Substitutions in a nanobody designed against a HigA family antidote protein

The target was a bacterial addiction module antidote protein of the HigA family, possibly just one domain of it. Its site combined a proline-rich loop, an acidic helical stretch and a largely nonpolar patch nearby. The binder was a 112-residue nanobody.

Target sequence: MVRVPKYGPPTHPGEMLFEEFLEPLKMTQVELAERLGVSYPRINELIHGKRGVTPDTALRLERLFGMEAQFWLNLQLAWDLYHVSHSPSAKVIRKIKLLPGLARGVNG

Starting nanobody: EVQLVESGGGLVQAGGSLRLSCVASGISFRLYEMAWYRQPPGNERDWVATISRRKTNYADSVKGRFTVSRDNAKNTLYLQMNSLEPEDTATYYCWDMARNIWGQGTLVTVSS

All structures and binding effects here came from computation, not measurement. Numbering is sequential along each chain and follows no antibody scheme. Each round modified the incumbent, meaning the best design so far, and was judged against it. Substituted residues always belong to the binder.

1. Round one combined Y32→R and E33→V in CDR1. Y32 had packed against the target's M16, E20 and F71, while E33 hydrogen-bonded to target T11, including its backbone. With these introduced, binding was predicted to weaken. The variant could not be placed reliably, so its contacts were unknown. Arginine put charge at a largely nonpolar patch and valine could not make those hydrogen bonds, so either might have been responsible.

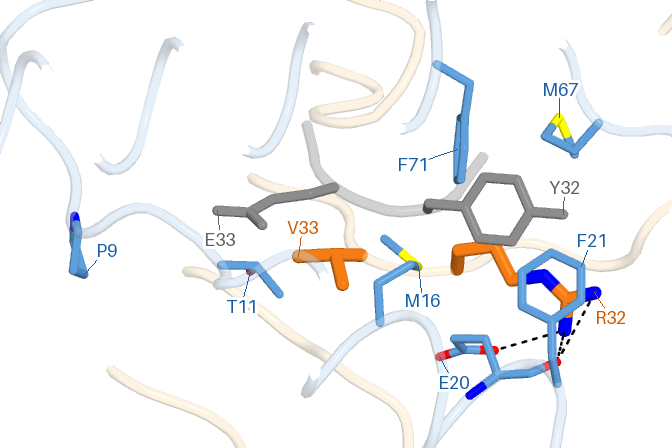
Y32→R and E33→V near target T11, M16, E20 and F71, with old side chains gray, new ones orange and target residues blue. These views use one predicted model apiece and draw its polar contacts as dashes; only those that persist from model to model count as bonds in the text.

2. Next came R30→K, Y32→R and R53→K. R30 had only grazed target E20, and Y32 lay on the nonpolar patch. R53, in CDR2, formed salt bridges with target E20 and E23 and a hydrogen bond to the E19 backbone. The computed result was a loss relative to the incumbent, with no trustworthy pose. Both lysines preserved charge, making Y32→R the most drastic change, although this round could not single it out.

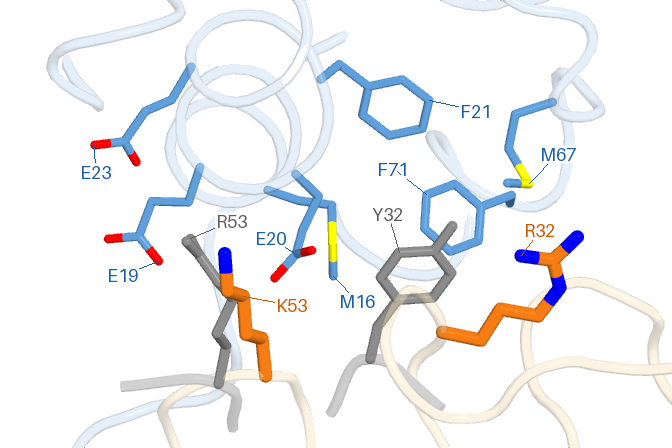
Y32→R and R53→K beside target M16, E19, E20, E23 and F71.

3. Y32→W, R53→A and A98→V altered all three CDRs. Y32 and R53 had met the nonpolar patch and the glutamates respectively, while A98 packed on target F71 and L75 and hydrogen-bonded to N74 through its backbone. In the model, this looked like a worse binder than the incumbent. Its placement was uncertain. Lost salt bridges or crowding by two larger side chains were both plausible causes.

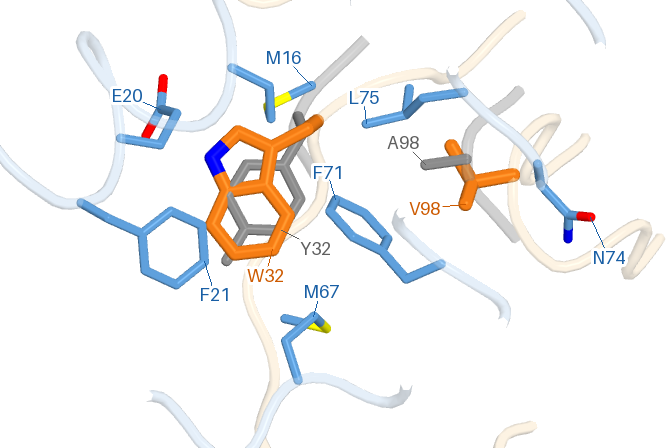
Y32→W and A98→V with target M16, F71, N74 and L75.

4. Y32→I was paired with R53→K, replacing the ring on target M16 and F71 and the arginine among the target's glutamates. The pair was predicted to make the nanobody bind worse, and no dependable complex emerged. Isoleucine is nonpolar but short and branched, so it may have covered the patch poorly. The lysine's share remained unknown.

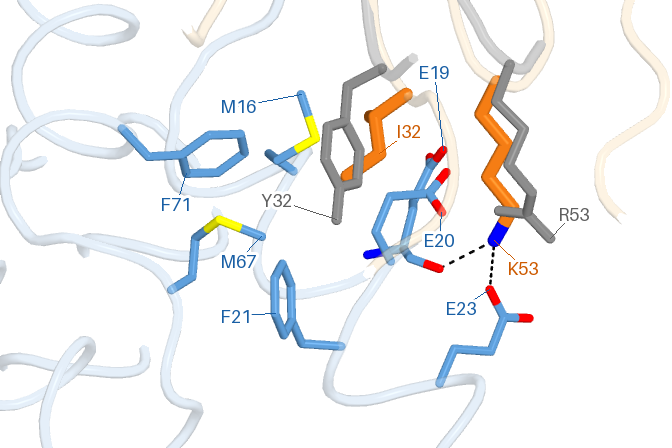
Y32→I and R53→K near target M16, E19, E20, E23 and F71.

5. R53→F was tested alone, at the residue that had paired with target E20 and E23. The variant lost predicted affinity and had no convincing bound arrangement. Phenylalanine offers neither positive charge nor a side-chain hydrogen bond donor, which probably made it a poor partner for this acidic stretch.

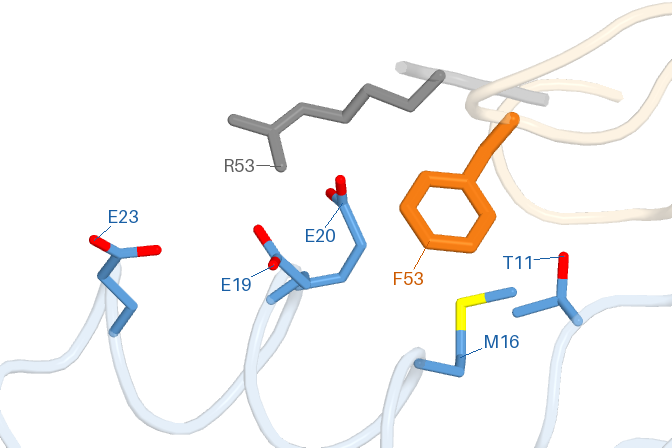
R53→F facing target E19, E20 and E23.

6. Y32→R was then tried by itself, removing the ring that rested on target M16, E20 and F71. The predicted direction for binding was downward, with the pose unresolved. This substitution was therefore enough to hurt, and could have accounted for rounds one and two. Despite the nearby glutamate, the position apparently needed ring packing more than charge.

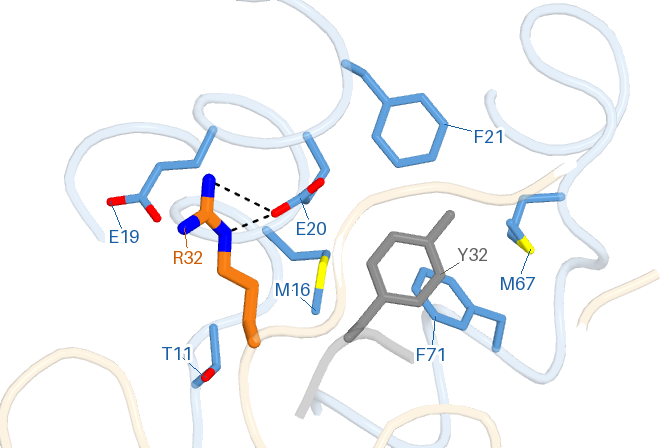
Y32→R among target M16, E20, F21, M67 and F71.

7. R30→V, Y32→W and E33→D all fell in CDR1, where the old residues had brushed target E20, covered the nonpolar patch and hydrogen-bonded to T11, respectively. With all three in place, binding was expected to weaken. No reliable contacts could be read. Tryptophan may have been too bulky, or aspartate too short to reach target T11.

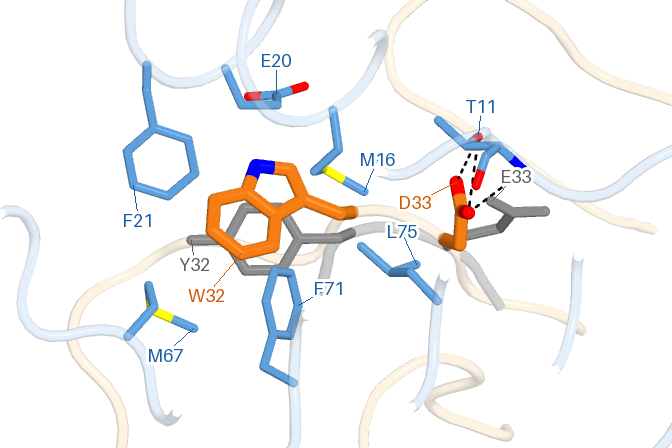
Y32→W and E33→D beside target T11, M16, E20 and F71.

8. Y32→W was joined by R54→I. Y32 had packed on the nonpolar patch, and R54, in CDR2, had formed salt bridges with target E19 and E23. The prediction was a loss against the incumbent, without a credible pose. Every tryptophan variant had fared poorly, but always alongside other substitutions, and here the removal of a positive charge was an equally good suspect.

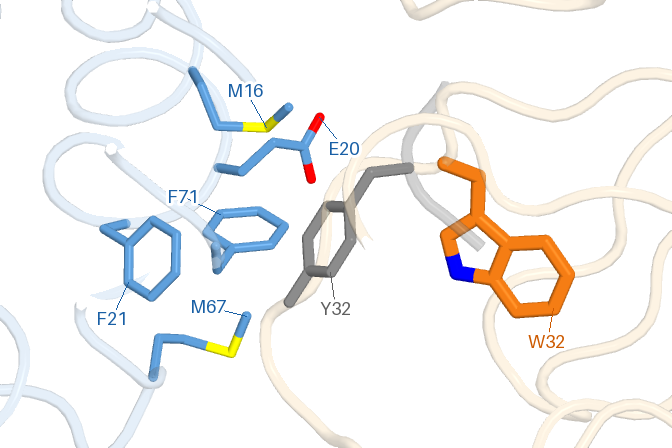
Y32→W with target M16, E20, F21, M67 and F71.

9. This round took E33→N, R54→N and A98→L together. The original residues had engaged target T11, the E19 and E23 pair, and the helix bearing F71, N74 and L75, respectively. The variant looked like a worse binder in the calculation, which did not settle on a complex. Asparagine could not form R54's salt bridges, and leucine may have crowded the helix, but the effects were inseparable.

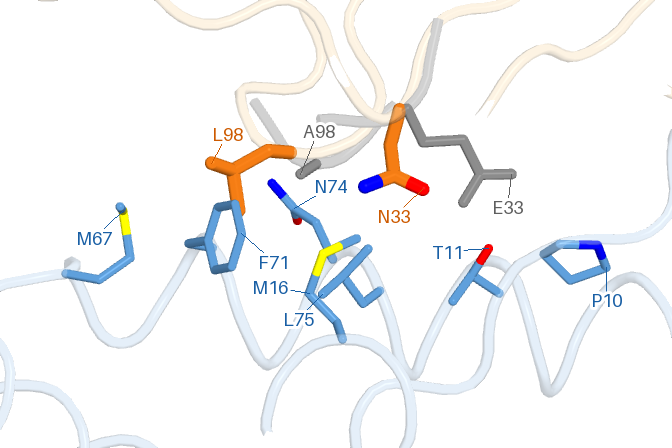
A98→L and E33→N laid onto the incumbent's pose, near target T11, F71, N74 and L75.

10. R54→Y alone replaced the arginine that had lain against target E19 and paired with both E19 and E23. It was predicted to make binding worse, and the nanobody's position became uncertain. Tyrosine can donate a hydrogen bond but is uncharged. Isoleucine and asparagine were neutral too, so a need for positive charge fitted every variant at this position.

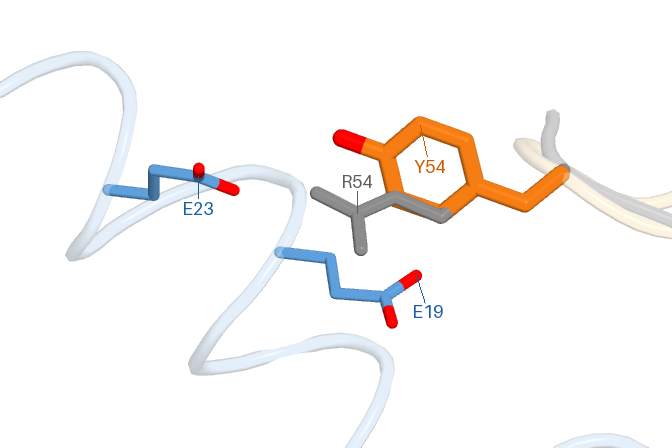
R54→Y next to target E19 and E23.

11. R30→Q, E33→T and M97→F came next. R30 had made marginal contact with target E20, E33 had bonded to T11, and M97, in CDR3, had packed on P10 and A78. The variant lost computed affinity and yielded no reliable structure of the complex. Threonine may have fallen short of target T11, or the rigid phenylalanine may have fitted badly where methionine could flex.

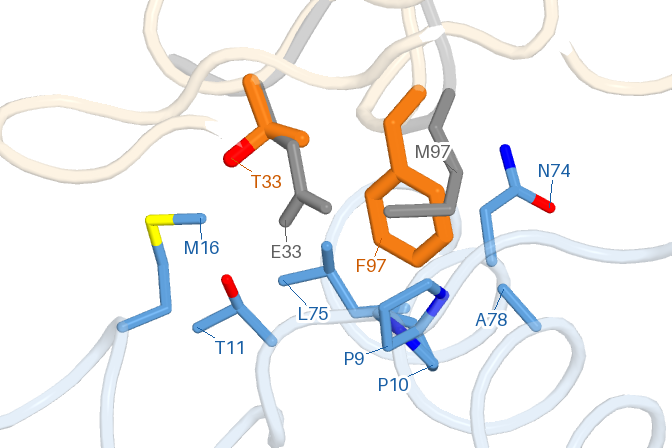
M97→F and E33→T overlaid on the incumbent's pose, with target P10, T11, L75 and A78.

12. Y32→M was combined with S52→V. Y32 had covered target M16, E20 and F71, whereas S52, in CDR2, only skimmed T11. Predicted binding moved downward, again with an uncertain pose. Methionine kept the nonpolar character but lacked a flat ring, though valine's added bulk near target T11 could also have mattered.

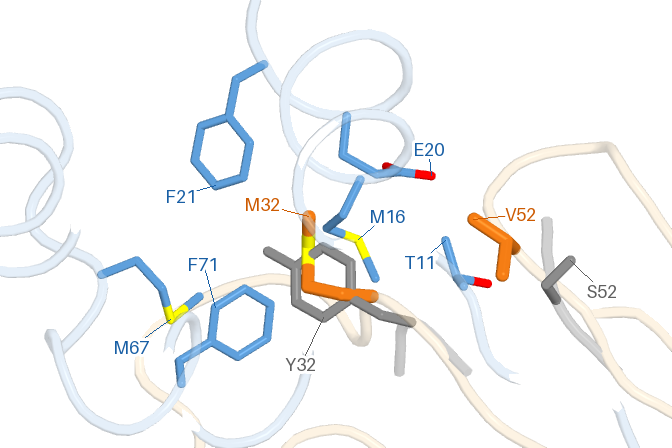
Y32→M and S52→V near target T11, M16, E20 and F71.

13. A98→G and R99→Q changed neighbors in CDR3. A98 had packed on target F71 and L75 and made a backbone hydrogen bond to N74, which R99 touched only lightly. With both introduced, binding was predicted to improve, and this became the incumbent. G98 kept the hydrogen bond but gave up the packing, and Q99 stayed peripheral. Binder N100 now packed on target N74, while binder M97 lost A78. Those contacts did not clearly explain the gain. Glycine may have let the loop settle more comfortably, but neither substitution was isolated.

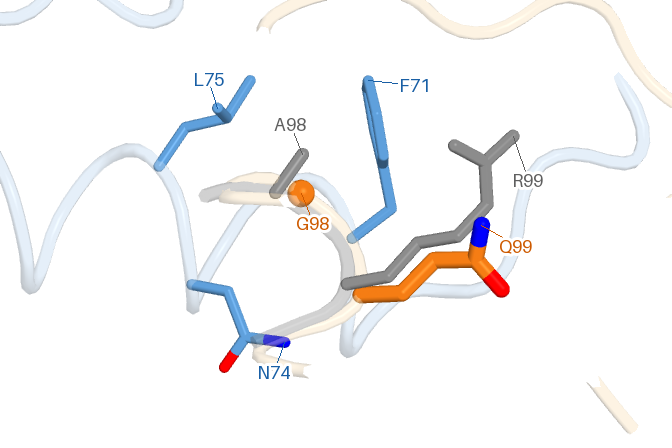
A98→G and R99→Q beside target F71, N74 and L75.

14. The new incumbent received R53→K, A59→F and Q99→R, the last restoring the original residue. In that design, R53 packed and formed a salt bridge with target E20, A59 in CDR2 had no consistent contact, and Q99 grazed N74. The computed result was a gain, so all three were carried forward. K53 packed on target E19 and E20, hydrogen-bonded to the E19 backbone and paired with E23. F59 reached target V4 and P5, and R99 brushed M67, F71 and N74. The binder's framework R70 gained a salt bridge with target E20, while binder N100 lost its packing. The added nonpolar contact may have helped, though credit could not be divided. Lysine was evidently acceptable here, pointing suspicion in rounds two and four toward position 32.

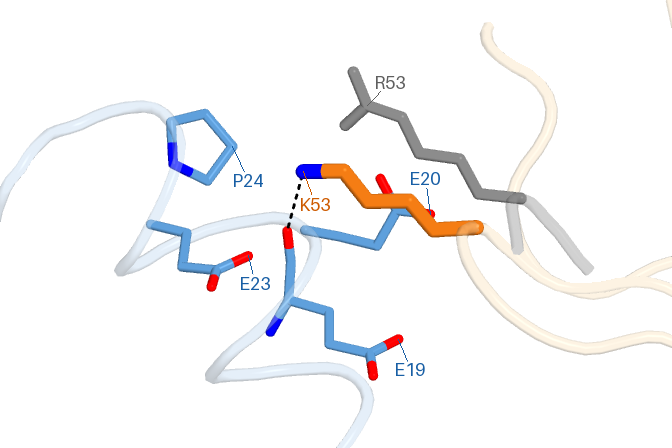
R53→K with target E19, E20, E23 and P24.

15. M97→V was made alone, at a residue that by then packed only on target P10. The variant looked like a better binder in the model and became the incumbent. V97 packed on target L75 instead, and binder K53 lost its salt bridge with E23. A compact, less flexible side chain probably suited this spot, consistent with the poor showing of the variant carrying phenylalanine there.

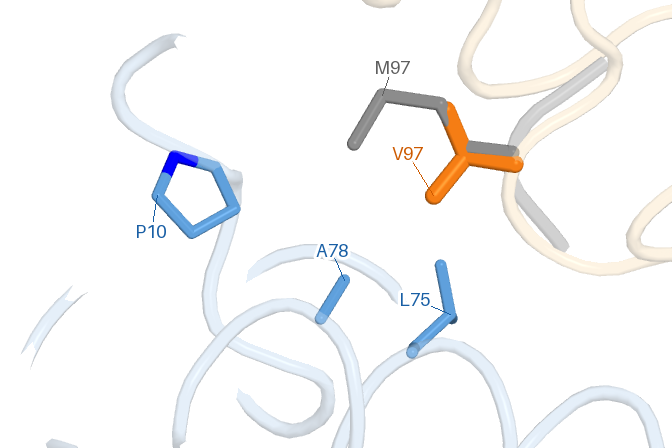
M97→V near target P10, L75 and A78.

16. F29→Y, R30→G and Y32→F returned to CDR1. In the incumbent, F29 packed on target M67, R30 formed a salt bridge with E20, and Y32 lay against M16, E20, F21, M67 and F71. The set was predicted to leave binding about the same and was not kept. Y29 added packing on target F21 and a hydrogen bond to the F65 backbone, G30 made no lasting contact, and F32 kept the tyrosine's partners. The gains may have offset the lost salt bridge, or neither may have mattered much.

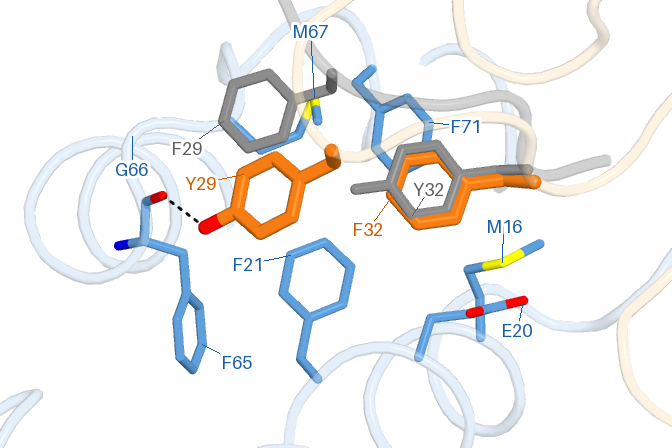
Y32→F and F29→Y among target M16, F21, F65, M67 and F71.

17. S28→T accompanied Y32→F. S28, in CDR1, had no regular contact with the target, while Y32 covered the nonpolar patch. The variant roughly kept its predicted affinity, and the incumbent stayed. T28 likewise made no steady contact and F32 preserved the packing, so the interface had little reason to change.

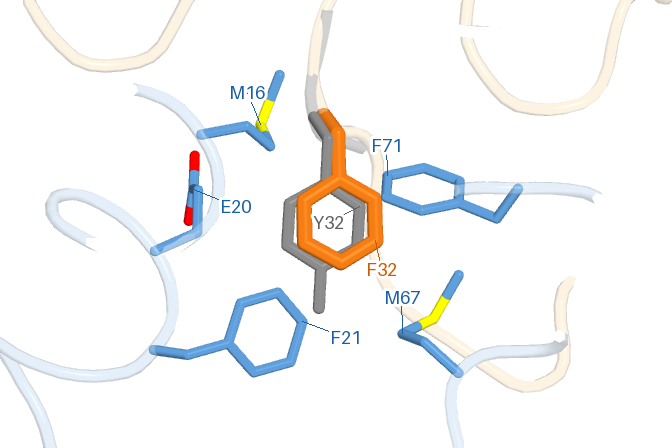
Y32→F against target M16, E20, F21, M67 and F71.

18. Y32→F by itself removed just the hydroxyl from the ring on target M16, E20, F21, M67 and F71. Predicted binding showed no real movement in either direction, so tyrosine was retained. F32 touched the same residues, suggesting that the ring did the work and the hydroxyl was dispensable.

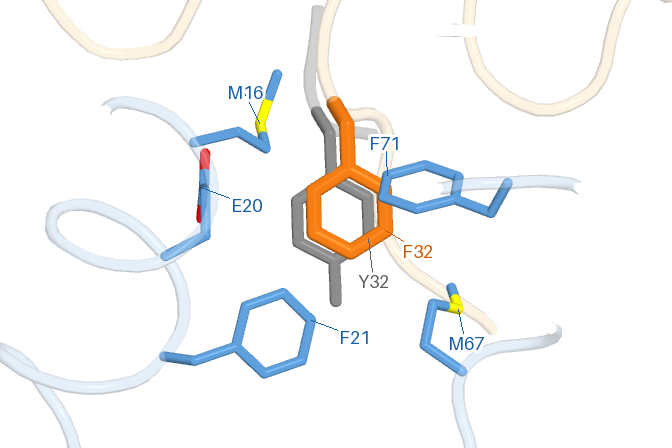
Y32→F alone, with target M16, E20, F21, M67 and F71.

The best design overall came from round fifteen and differed from the start by R53→K, A59→F, M97→V and A98→G. It was predicted to bind far better than the starting nanobody, although confidence in its modelled interface was only moderate.

Final sequence: EVQLVESGGGLVQAGGSLRLSCVASGISFRLYEMAWYRQPPGNERDWVATISKRKTNYFDSVKGRFTVSRDNAKNTLYLQMNSLEPEDTATYYCWDVGRNIWGQGTLVTVSS

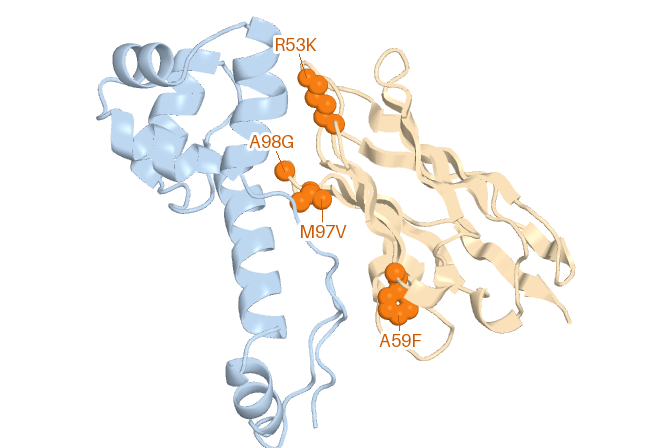
The whole final complex, with the target pale blue, the binder pale orange and side chains differing from the start shown as orange spheres.

The predictions favored a tyrosine or phenylalanine at binder position 32, spread over the target's M16, F21, M67 and F71, with binder F29 beside it on M67. Arginine at 32 hurt, and variants with tryptophan, isoleucine or methionine also fared worse, though never as single substitutions. Against the target's acidic stretch, the predictions favored positive charge: lysine or arginine at 53 and arginine at 54, with aromatic replacements best avoided. Binder R30 and R70 also paired with target E20, and binder K55 with E15.

In CDR3, small residues were favored, with valine at 97 on target L75 and glycine at 98 holding a backbone hydrogen bond to N74. Bulkier choices there appeared only in combinations that scored worse, as did every replacement of E33, so keeping that glutamate on target T11 was the cautious choice. Finally, the best model covered the target's proline-rich loop with binder W47 on Y7, G8 and P9, binder N57 on P9, and binder F59 now on K6, while binder D46 paired with R3, although none of those contacts was tested on its own.